The target is the ChsH2 C-terminal OB-fold domain-containing protein from Actinomycetota.

Target sequence: MTFEMGEETRQVQGMWDISTYNYLINGAGLRLLVDSMKEKKIRGIKCPQCQAVYVPGPTFCRKCYIDIDEVVEVADTGVVMAYTVEMSDVRGNPLDNPRLSAMIKLDGADTWIIGTIAGFDWKDAKVGMKVKTIWVNEPVGSLADIDRFEVIQE

Starting binder sequence: SLFEEFLRAAREALRRLREGGGRKLRFRFPGFEMESEMFDDDDEEQREAMYAFIYAQIVRQFRSFLQ

The predicted pose of the binder on its target:
Amino acid sequence: MTFEMGEETRQVQGMWDISTYNYLINGAGLRLLVDSMKEKKIRGIKCPQCQAVYVPGPTFCRKCYIDIDEVVEVADTGVVMAYTVEMSDVRGNPLDNPRLSAMIKLDGADTWIIGTIAGFDWKDAKVGMKVKTIWVNEPVGSLADIDRFEVIQE
Amino acid sequence: SLFEEFLRAAREALRRLREGGGRKLRFRFPGFEMESEMFDDDDEEQREAMYAFIYAQIVRQFRSFLQ
């Protein structure tokens, strides 16, 4: 999907608020994902034709144009594909602790999730870093059950 | 307007990122600063997703700027 400024602002907001992102992904796939989060697991759907693993898991493979329903579990570890470091807050004041947001490809998935990386010196940030999911202590079946991501030591 | 200047700056930054091979971007605008990097990937779908992610971060900061 190509973004056009102004018109696309509402859709962009969904990636910082995963609940808002739901409007762009079918509800069944999101339900599968949040239900798996109750167990501190991440599940998606695999296309048997192209072998793509989607998280959240759709009921239709957009590449093969077939209905899909094979539930698979992916790792809660992954690789940073892109990141941003916000050096100032939304009012322009310098941040004492710059916010590091990342687009993460979970191991075993062919799609991406967005989250915050913490516990790490942002000056050392680079693409290709390995990260792991840090879950809240008592997940309830919500996208907020992922508290943050942290960099994996060797 | 300031809004139009911000959008122009953001679009130009993204255009440079696309044309320059898509690795690093430092976005500066009066009142805020952001650094970003994306993986160098041959997959067009992957690249477009990374550009969209970076642009989304820039726009998110601007949303509060309008308040």

All structures and effects on binding described here are computed predictions, not measurements.

## Trial 1: positions 35 and 55

The binder receives p.Glu35Val and p.Tyr55Leu. Glu35, on its second strand, pairs backbones with target Val85 and touches Met87; Tyr55 makes no lasting target contact. What is the predicted effect on binding?

None. The binder settles differently, with Val35 keeping the pairing and resting against both Val85 and Met87. The added nonpolar contact brings no evident gain, and the starting sequence remains the working design.

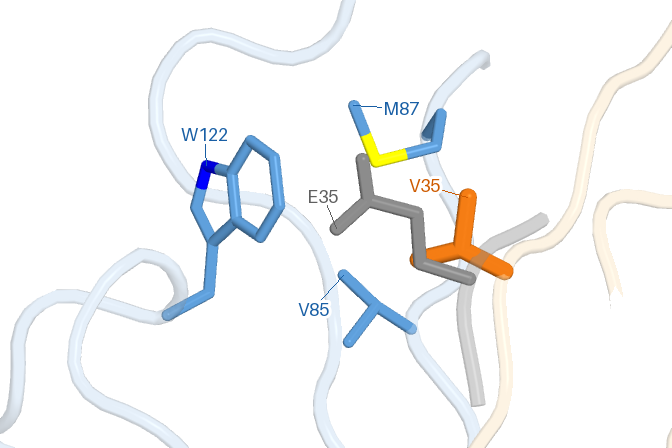
Binder p.Glu35Val near target Val85 and Met87, with the old side chain gray, the new one orange and target residues blue. Only one of the repeated predictions is pictured each time, with dashes for its possible hydrogen bonds; only those that persist from model to model count as bonds in the text.

## Trial 2: positions 56 and 63

Next come p.Ala56Leu and p.Arg63Phe, on the binder's second helix. Ala56 has no regular partner, while Arg63 touches target Gln13. Is predicted binding better, or not?

Not better; about the same. Both new side chains reach target Trp16, and binder Met34 gains contact with Glu86. Covering Trp16 seems to add little, and neither substitution is kept.

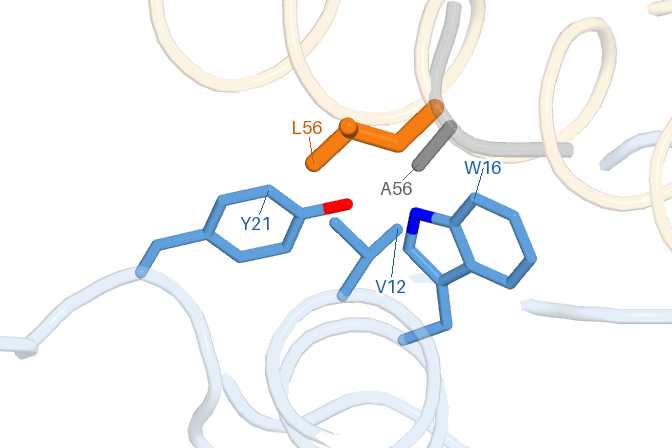
Binder p.Ala56Leu with target Val12, Trp16 and Tyr21.

## Trial 3: positions 2 and 35

This trial combines p.Leu2Arg, on the first helix and without a target partner, with p.Glu35Tyr, at the residue beside target Val85 and Met87. Is the binder predicted to bind better or worse?

Better. Tyr35 preserves the backbone pairing and lies against target Tyr83 and Val85, while Arg2 makes no lasting contact. A broad ring covering that strand is the likelier cause, though neither substitution is tested alone. Both enter the working design.

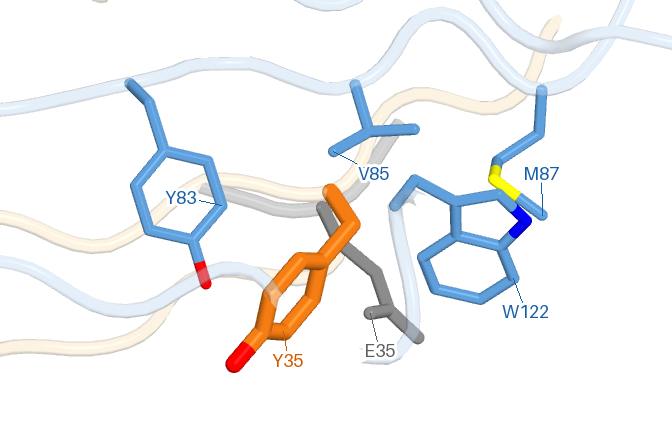
Binder p.Glu35Tyr with target Tyr83, Val85, Met87 and Trp122.

## Trial 4: positions 49 and 55

The substitutions are p.Ala49Glu and p.Tyr55Arg. Binder Ala49 nestles against target Met103 and Trp112; Tyr55 is out of contact. Does the variant show enhanced predicted affinity?

No, diminished. Glu49 hydrogen-bonds to Trp112 but leaves Met103, and Arg55 finds no partner. Binder Glu45 also loses its salt bridge to target Arg62, and binder Phe53 its contact with Ser101. A charge may sit poorly by this nonpolar patch, although Arg55 could contribute. The pair is dropped.

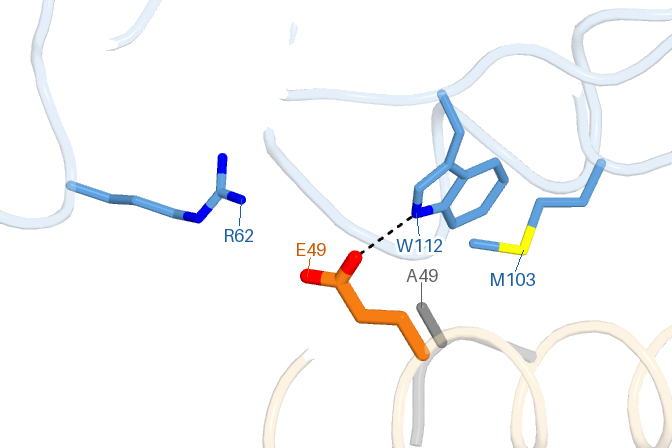
Binder p.Ala49Glu with target Arg62, Met103 and Trp112.

## Trial 5: positions 35 and 60

Here the binder takes p.Tyr35Asn and p.Arg60Tyr. Tyr35 covers target Tyr83 and Val85, while Arg60 has no consistent partner in the working design. What is the predicted consequence for binding?

A steep decline. Asn35 retains only the backbone pairing, Tyr60 touches target Met15, and the binder moves, separating its Phe53 from target Ser101. Losing the ring plausibly matters, but a bulky Tyr60 may also displace the helix. Neither is kept.

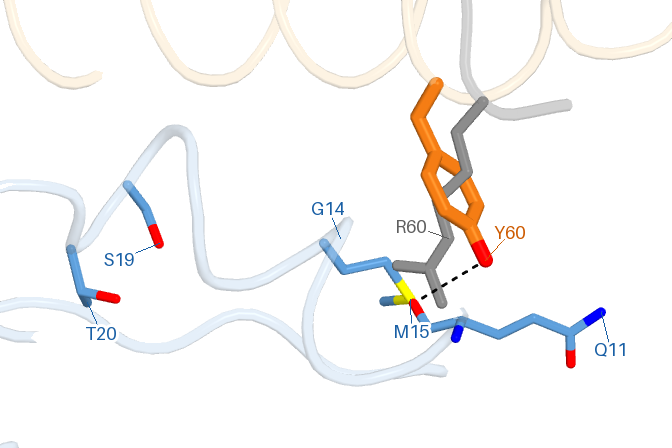
Binder p.Arg60Tyr with target Gln11, Met15, Ser19 and Thr20.

## Trial 6: positions 2 and 53

This variant carries p.Arg2Asp and p.Phe53Lys. Binder Arg2 does not engage the target, whereas Phe53 sits among target Ala82, Tyr83, Thr84, Ser101, Ala102, Met103 and Ile114. Is binding expected to be better, or not?

Not. It is far worse, and the binder cannot be placed reliably. Burying a charge in this largely nonpolar pocket is the probable cause, though Asp2 cannot be cleared. The working design stands.

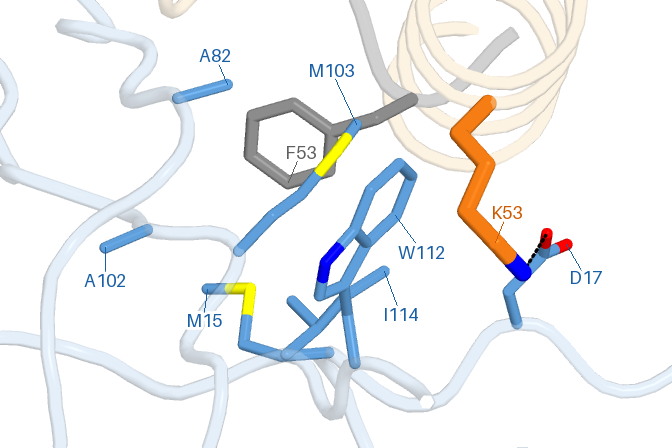
Binder p.Phe53Lys with target Ala82, Ala102, Met103 and Ile114.

## Trial 7: positions 49 and 53

Now p.Ala49Val accompanies p.Phe53Leu. Binder Ala49 touches target Met103 and Trp112, and Phe53 fills the neighboring pocket. Do these leave predicted binding better or worse?

Much worse, with no dependable model of the complex. Both replacements are hydrophobic, so shape may be the issue: leucine lacks the flat ring, and branched valine may crowd its neighbors or weaken the helix. Both are discarded.

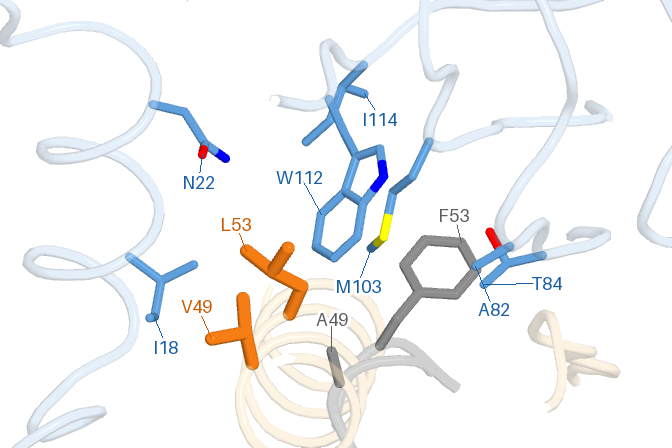
Binder p.Phe53Leu and p.Ala49Val with target Ala82, Thr84, Met103, Trp112 and Ile114.

## Trial 8: positions 33 and 34

The binder's second strand receives p.Glu33Ser and p.Met34Glu. Glu33 pairs backbones with target Met87 and hydrogen-bonds to Ser88; Met34 lies against Thr84 and Glu86. Is computed affinity enhanced?

No, greatly diminished, and the binder's position becomes uncertain. Glu34 would put a negative charge next to target Glu86 in place of a nonpolar side chain, which could disrupt the pairing. Ser33's share is unknown, and neither goes forward.

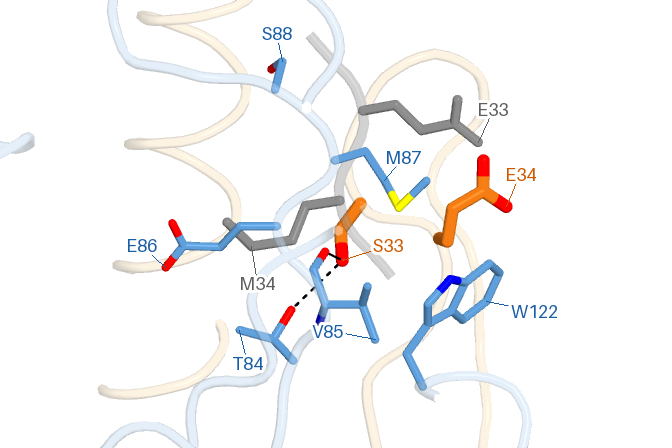
Binder p.Glu33Ser and p.Met34Glu with target Thr84, Glu86, Met87 and Ser88.

## Trial 9: positions 2 and 37

The pair is p.Arg2Asn and p.Glu37Pro. Binder Arg2 has no target partner; Glu37 pairs backbones with target Tyr83, forms another hydrogen bond to it and touches Val127. How is binding predicted to respond?

With a severe decline, and no trustworthy placement. Proline lacks a backbone amide hydrogen and distorts strands, so it probably breaks the pairing, though a role for Asn2 is not excluded. The working design is unchanged.

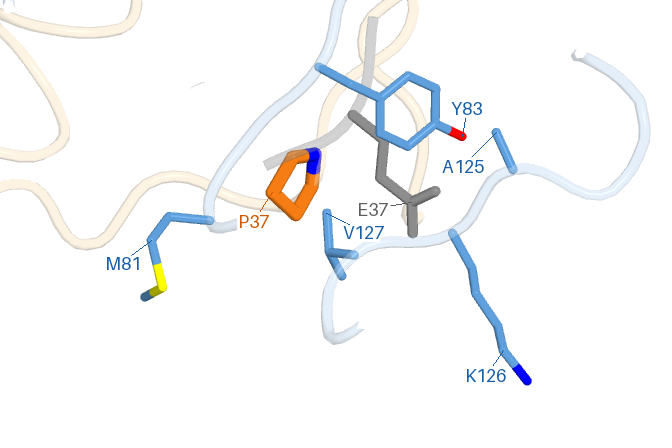
Binder p.Glu37Pro, overlaid on the earlier design's pose, with target Met81, Tyr83 and Val127.

## Trial 10: positions 50 and 65

This trial makes p.Met50Asn and p.Phe65Tyr. Binder Met50 rests on target Met81, Ala82 and Met103, and Phe65 on Val90. Is modelled binding better, or not?

Not. It is worse. Asn50 no longer reaches Met81, while Tyr65 stays on Val90. Gains elsewhere, including a salt bridge from binder Glu45 to target Lys63, do not compensate. A short polar side chain probably suits the methionine-rich patch poorly, though the hydroxyl on Tyr65 may also cost something. Both are dropped.

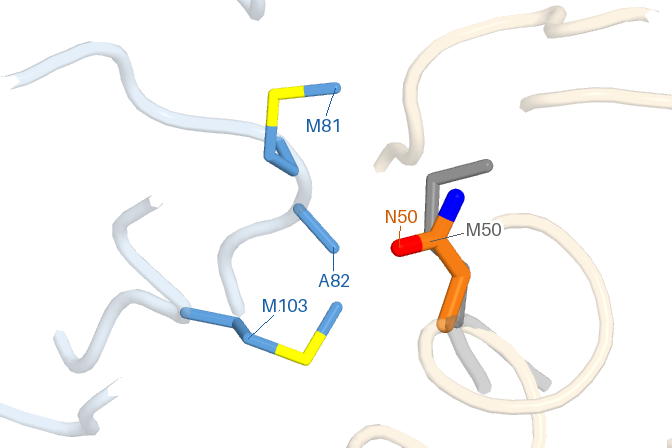
Binder p.Met50Asn with target Met81, Ala82 and Met103.

## Trial 11: positions 37 and 60

Next are p.Glu37Asn and p.Arg60Gln. Binder Glu37 engages target Tyr83 and Val127, while Arg60 has no settled contact. Should the variant bind better or worse?

Neither; predicted binding is about equal. Asn37 keeps the backbone pairing and both neighbors but loses the extra hydrogen bond to Tyr83, and Gln60 remains unengaged. The backbone at position 37 thus seems more important than the charge. Neither substitution is adopted.

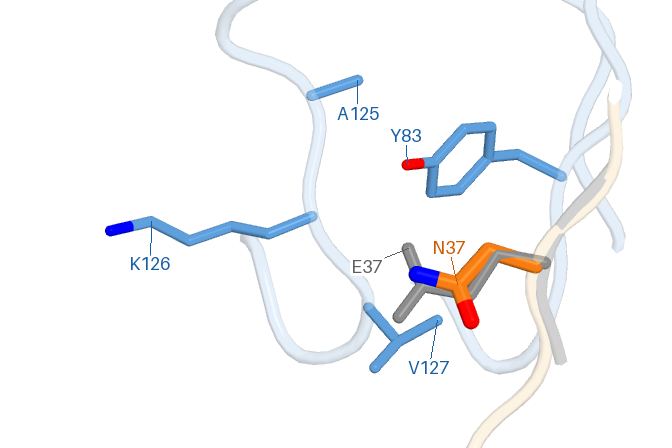
Binder p.Glu37Asn with target Tyr83, Lys126 and Val127.

## Trial 12: positions 46 and 49

The binder takes p.Gln46Leu and p.Ala49Gln. Both original residues touch target Trp112, and Ala49 also meets Met103. Does predicted affinity rise?

No, it is comparable. Leu46 spans target Met81 and Trp112. Gln49 stays by Trp112 and hydrogen-bonds to Ser19, but loses Met103. A gain at one position may offset a loss at the other, and the working design stays.

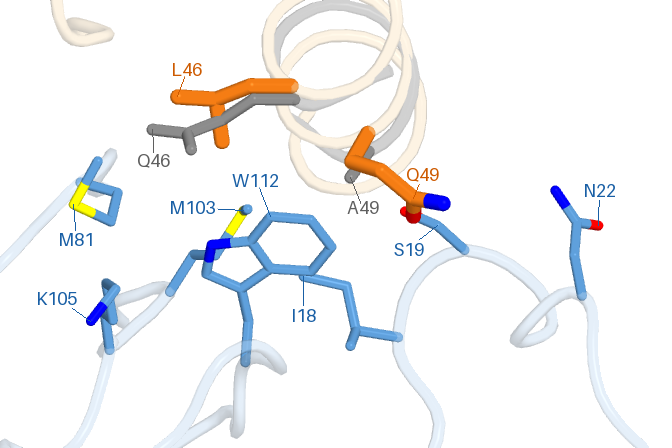
Binder p.Ala49Gln and p.Gln46Leu with target Ser19, Met81, Met103 and Trp112.

## Trial 13: positions 33 and 46

Here p.Glu33Asp joins p.Gln46Leu. Binder Glu33 engages target Met87 and Ser88, and Gln46 lies against Trp112. What is the predicted effect on binding?

A large improvement. Asp33 keeps the same contacts, Leu46 bridges Met81 and Trp112, and the binder repositions, with its Ser36 leaving target Thr84. Leucine suits that nonpolar surface, yet it brought no net gain in trial 12. Either Gln49 masked its benefit or Asp33 helps in a way the contacts do not show. Both substitutions join the working design.

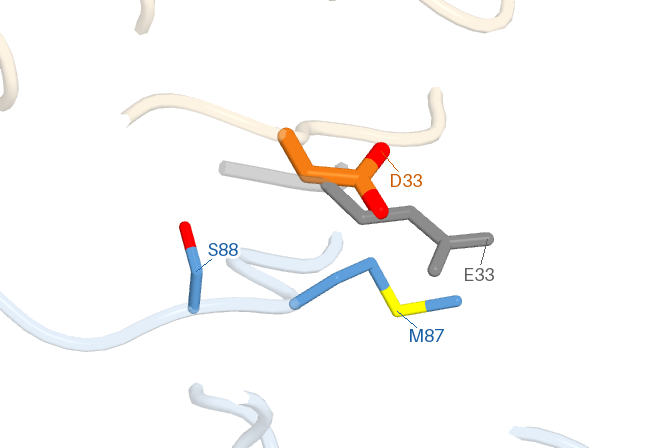
Binder p.Glu33Asp with target Met87 and Ser88.

## Trial 14: positions 30 and 57

The substitutions are p.Pro30Ala, at a binder loop residue without a target partner, and p.Gln57Glu, at a helix residue touching target Thr84. Is predicted binding better, or not?

Not better; essentially unchanged. Ala30 grazes target Val90 and Gly92, and Glu57 adds a hydrogen bond to Ser101. As the binder adjusts, however, its Tyr35 leaves target Val85 and its Gln61 loses a hydrogen bond to Ser88. Gains and losses appear to cancel, and neither substitution is kept.

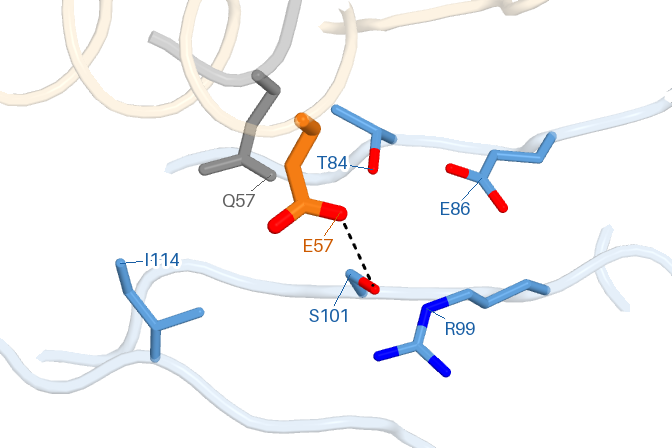
Binder p.Gln57Glu with target Thr84, Glu86, Arg99 and Ser101.

## Trial 15: positions 37 and 64

This variant has p.Glu37Leu and p.Ser64Asp. Binder Glu37 hydrogen-bonds to target Tyr83 and touches Val127; Ser64 only brushes Val90. Does computed binding get better or worse?

Worse. Leu37 keeps the backbone pairing without the extra hydrogen bond, and Asp64 lightly meets target Val90 and Arg99. Asn37 lost that same bond without evident cost, so the contacts do not explain the decline. Position 37 may prefer a polar residue, or Asp64 may be unfavorable. Both are dropped.

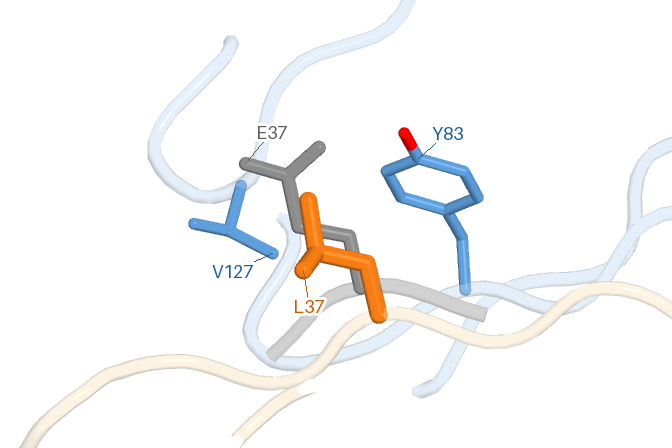
Binder p.Glu37Leu with target Tyr83 and Val127.

## Trial 16: positions 35 and 65

The binder receives p.Tyr35Leu and p.Phe65Leu. Tyr35 covers target Tyr83 and Val85, and Phe65 leans on Val90 and Arg91. Is predicted affinity enhanced?

No, sharply diminished. Leu65 retains its partners, but Leu35 keeps only the backbone pairing. Together with the results for valine and asparagine, this suggests that position 35 benefits from a ring that reaches Tyr83, although the smaller residue at 65 may also matter. Neither goes forward.

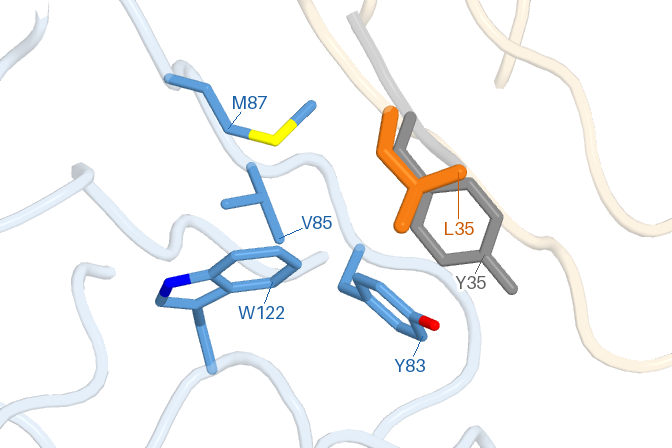
Binder p.Tyr35Leu with target Tyr83, Val85, Met87 and Trp122.

## Trial 17: positions 53 and 63

This trial pairs p.Phe53Tyr with p.Arg63Tyr. Binder Phe53 occupies the pocket by target Ala82, Met103 and Ile114 and also touches Ile18; Arg63 just skims Thr9. What is predicted for binding?

Decline. Tyr53 stays in the pocket and hydrogen-bonds to target Thr84, Ser101 and Ala102, but loses Ile18, while Tyr63 has no lasting contact. The new bonds may not repay the cost of burying a hydroxyl, though Tyr63's effect is not separated. Both are discarded.

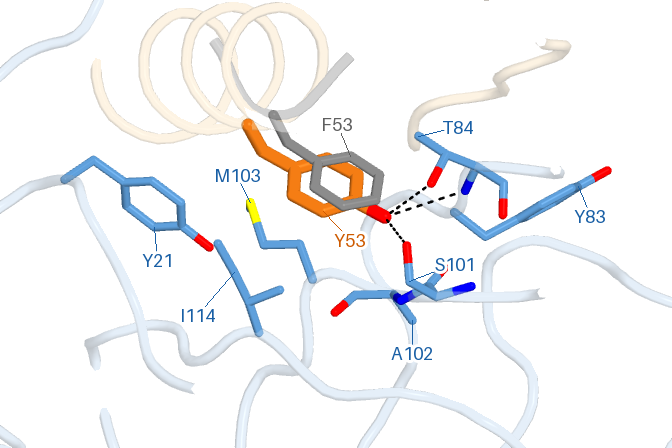
Binder p.Phe53Tyr with target Thr84, Ser101, Ala102, Met103 and Ile114.

## The resulting design

The best design carries p.Leu2Arg, p.Glu33Asp, p.Glu35Tyr and p.Gln46Leu. Its interface is modelled with confidence, and it is predicted to bind far better than the starting binder.

Final binder sequence: SRFEEFLRAAREALRRLREGGGRKLRFRFPGFDMYSEMFDDDDEELREAMYAFIYAQIVRQFRSFLQ

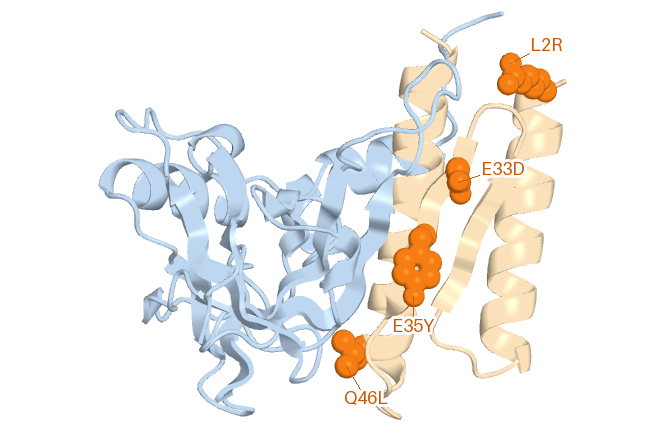
The whole final complex, with the target pale blue, the binder pale orange and side chains that differ from the start as orange spheres.

## What the target wants

The predictions favor a binder strand that pairs with the target's Met81 to Met87 stretch through the backbones of binder residues 33, 35, 37 and 39. Along it they favor aspartate at 33, methionine at 34, tyrosine at 35 and a polar residue such as glutamate or asparagine at 37.

On the binder's second helix, they favor phenylalanine at 53, with leucine at 46, alanine at 49 and methionine at 50 covering target Met81, Met103 and Trp112. At the edges, binder Glu45 forms salt bridges with target Arg62 and Lys63, and binder Phe65 rests on Val90 and Arg91.

The predictions disfavor proline in the pairing strand, an acid at 34 beside target Glu86, loss of the ring at 35, charged or short polar residues against the nonpolar patch, and every replacement tried for Phe53. Extra hydrogen bonds are no guarantee of a predicted gain. Because substitutions always come in pairs, each single-position preference remains an inference.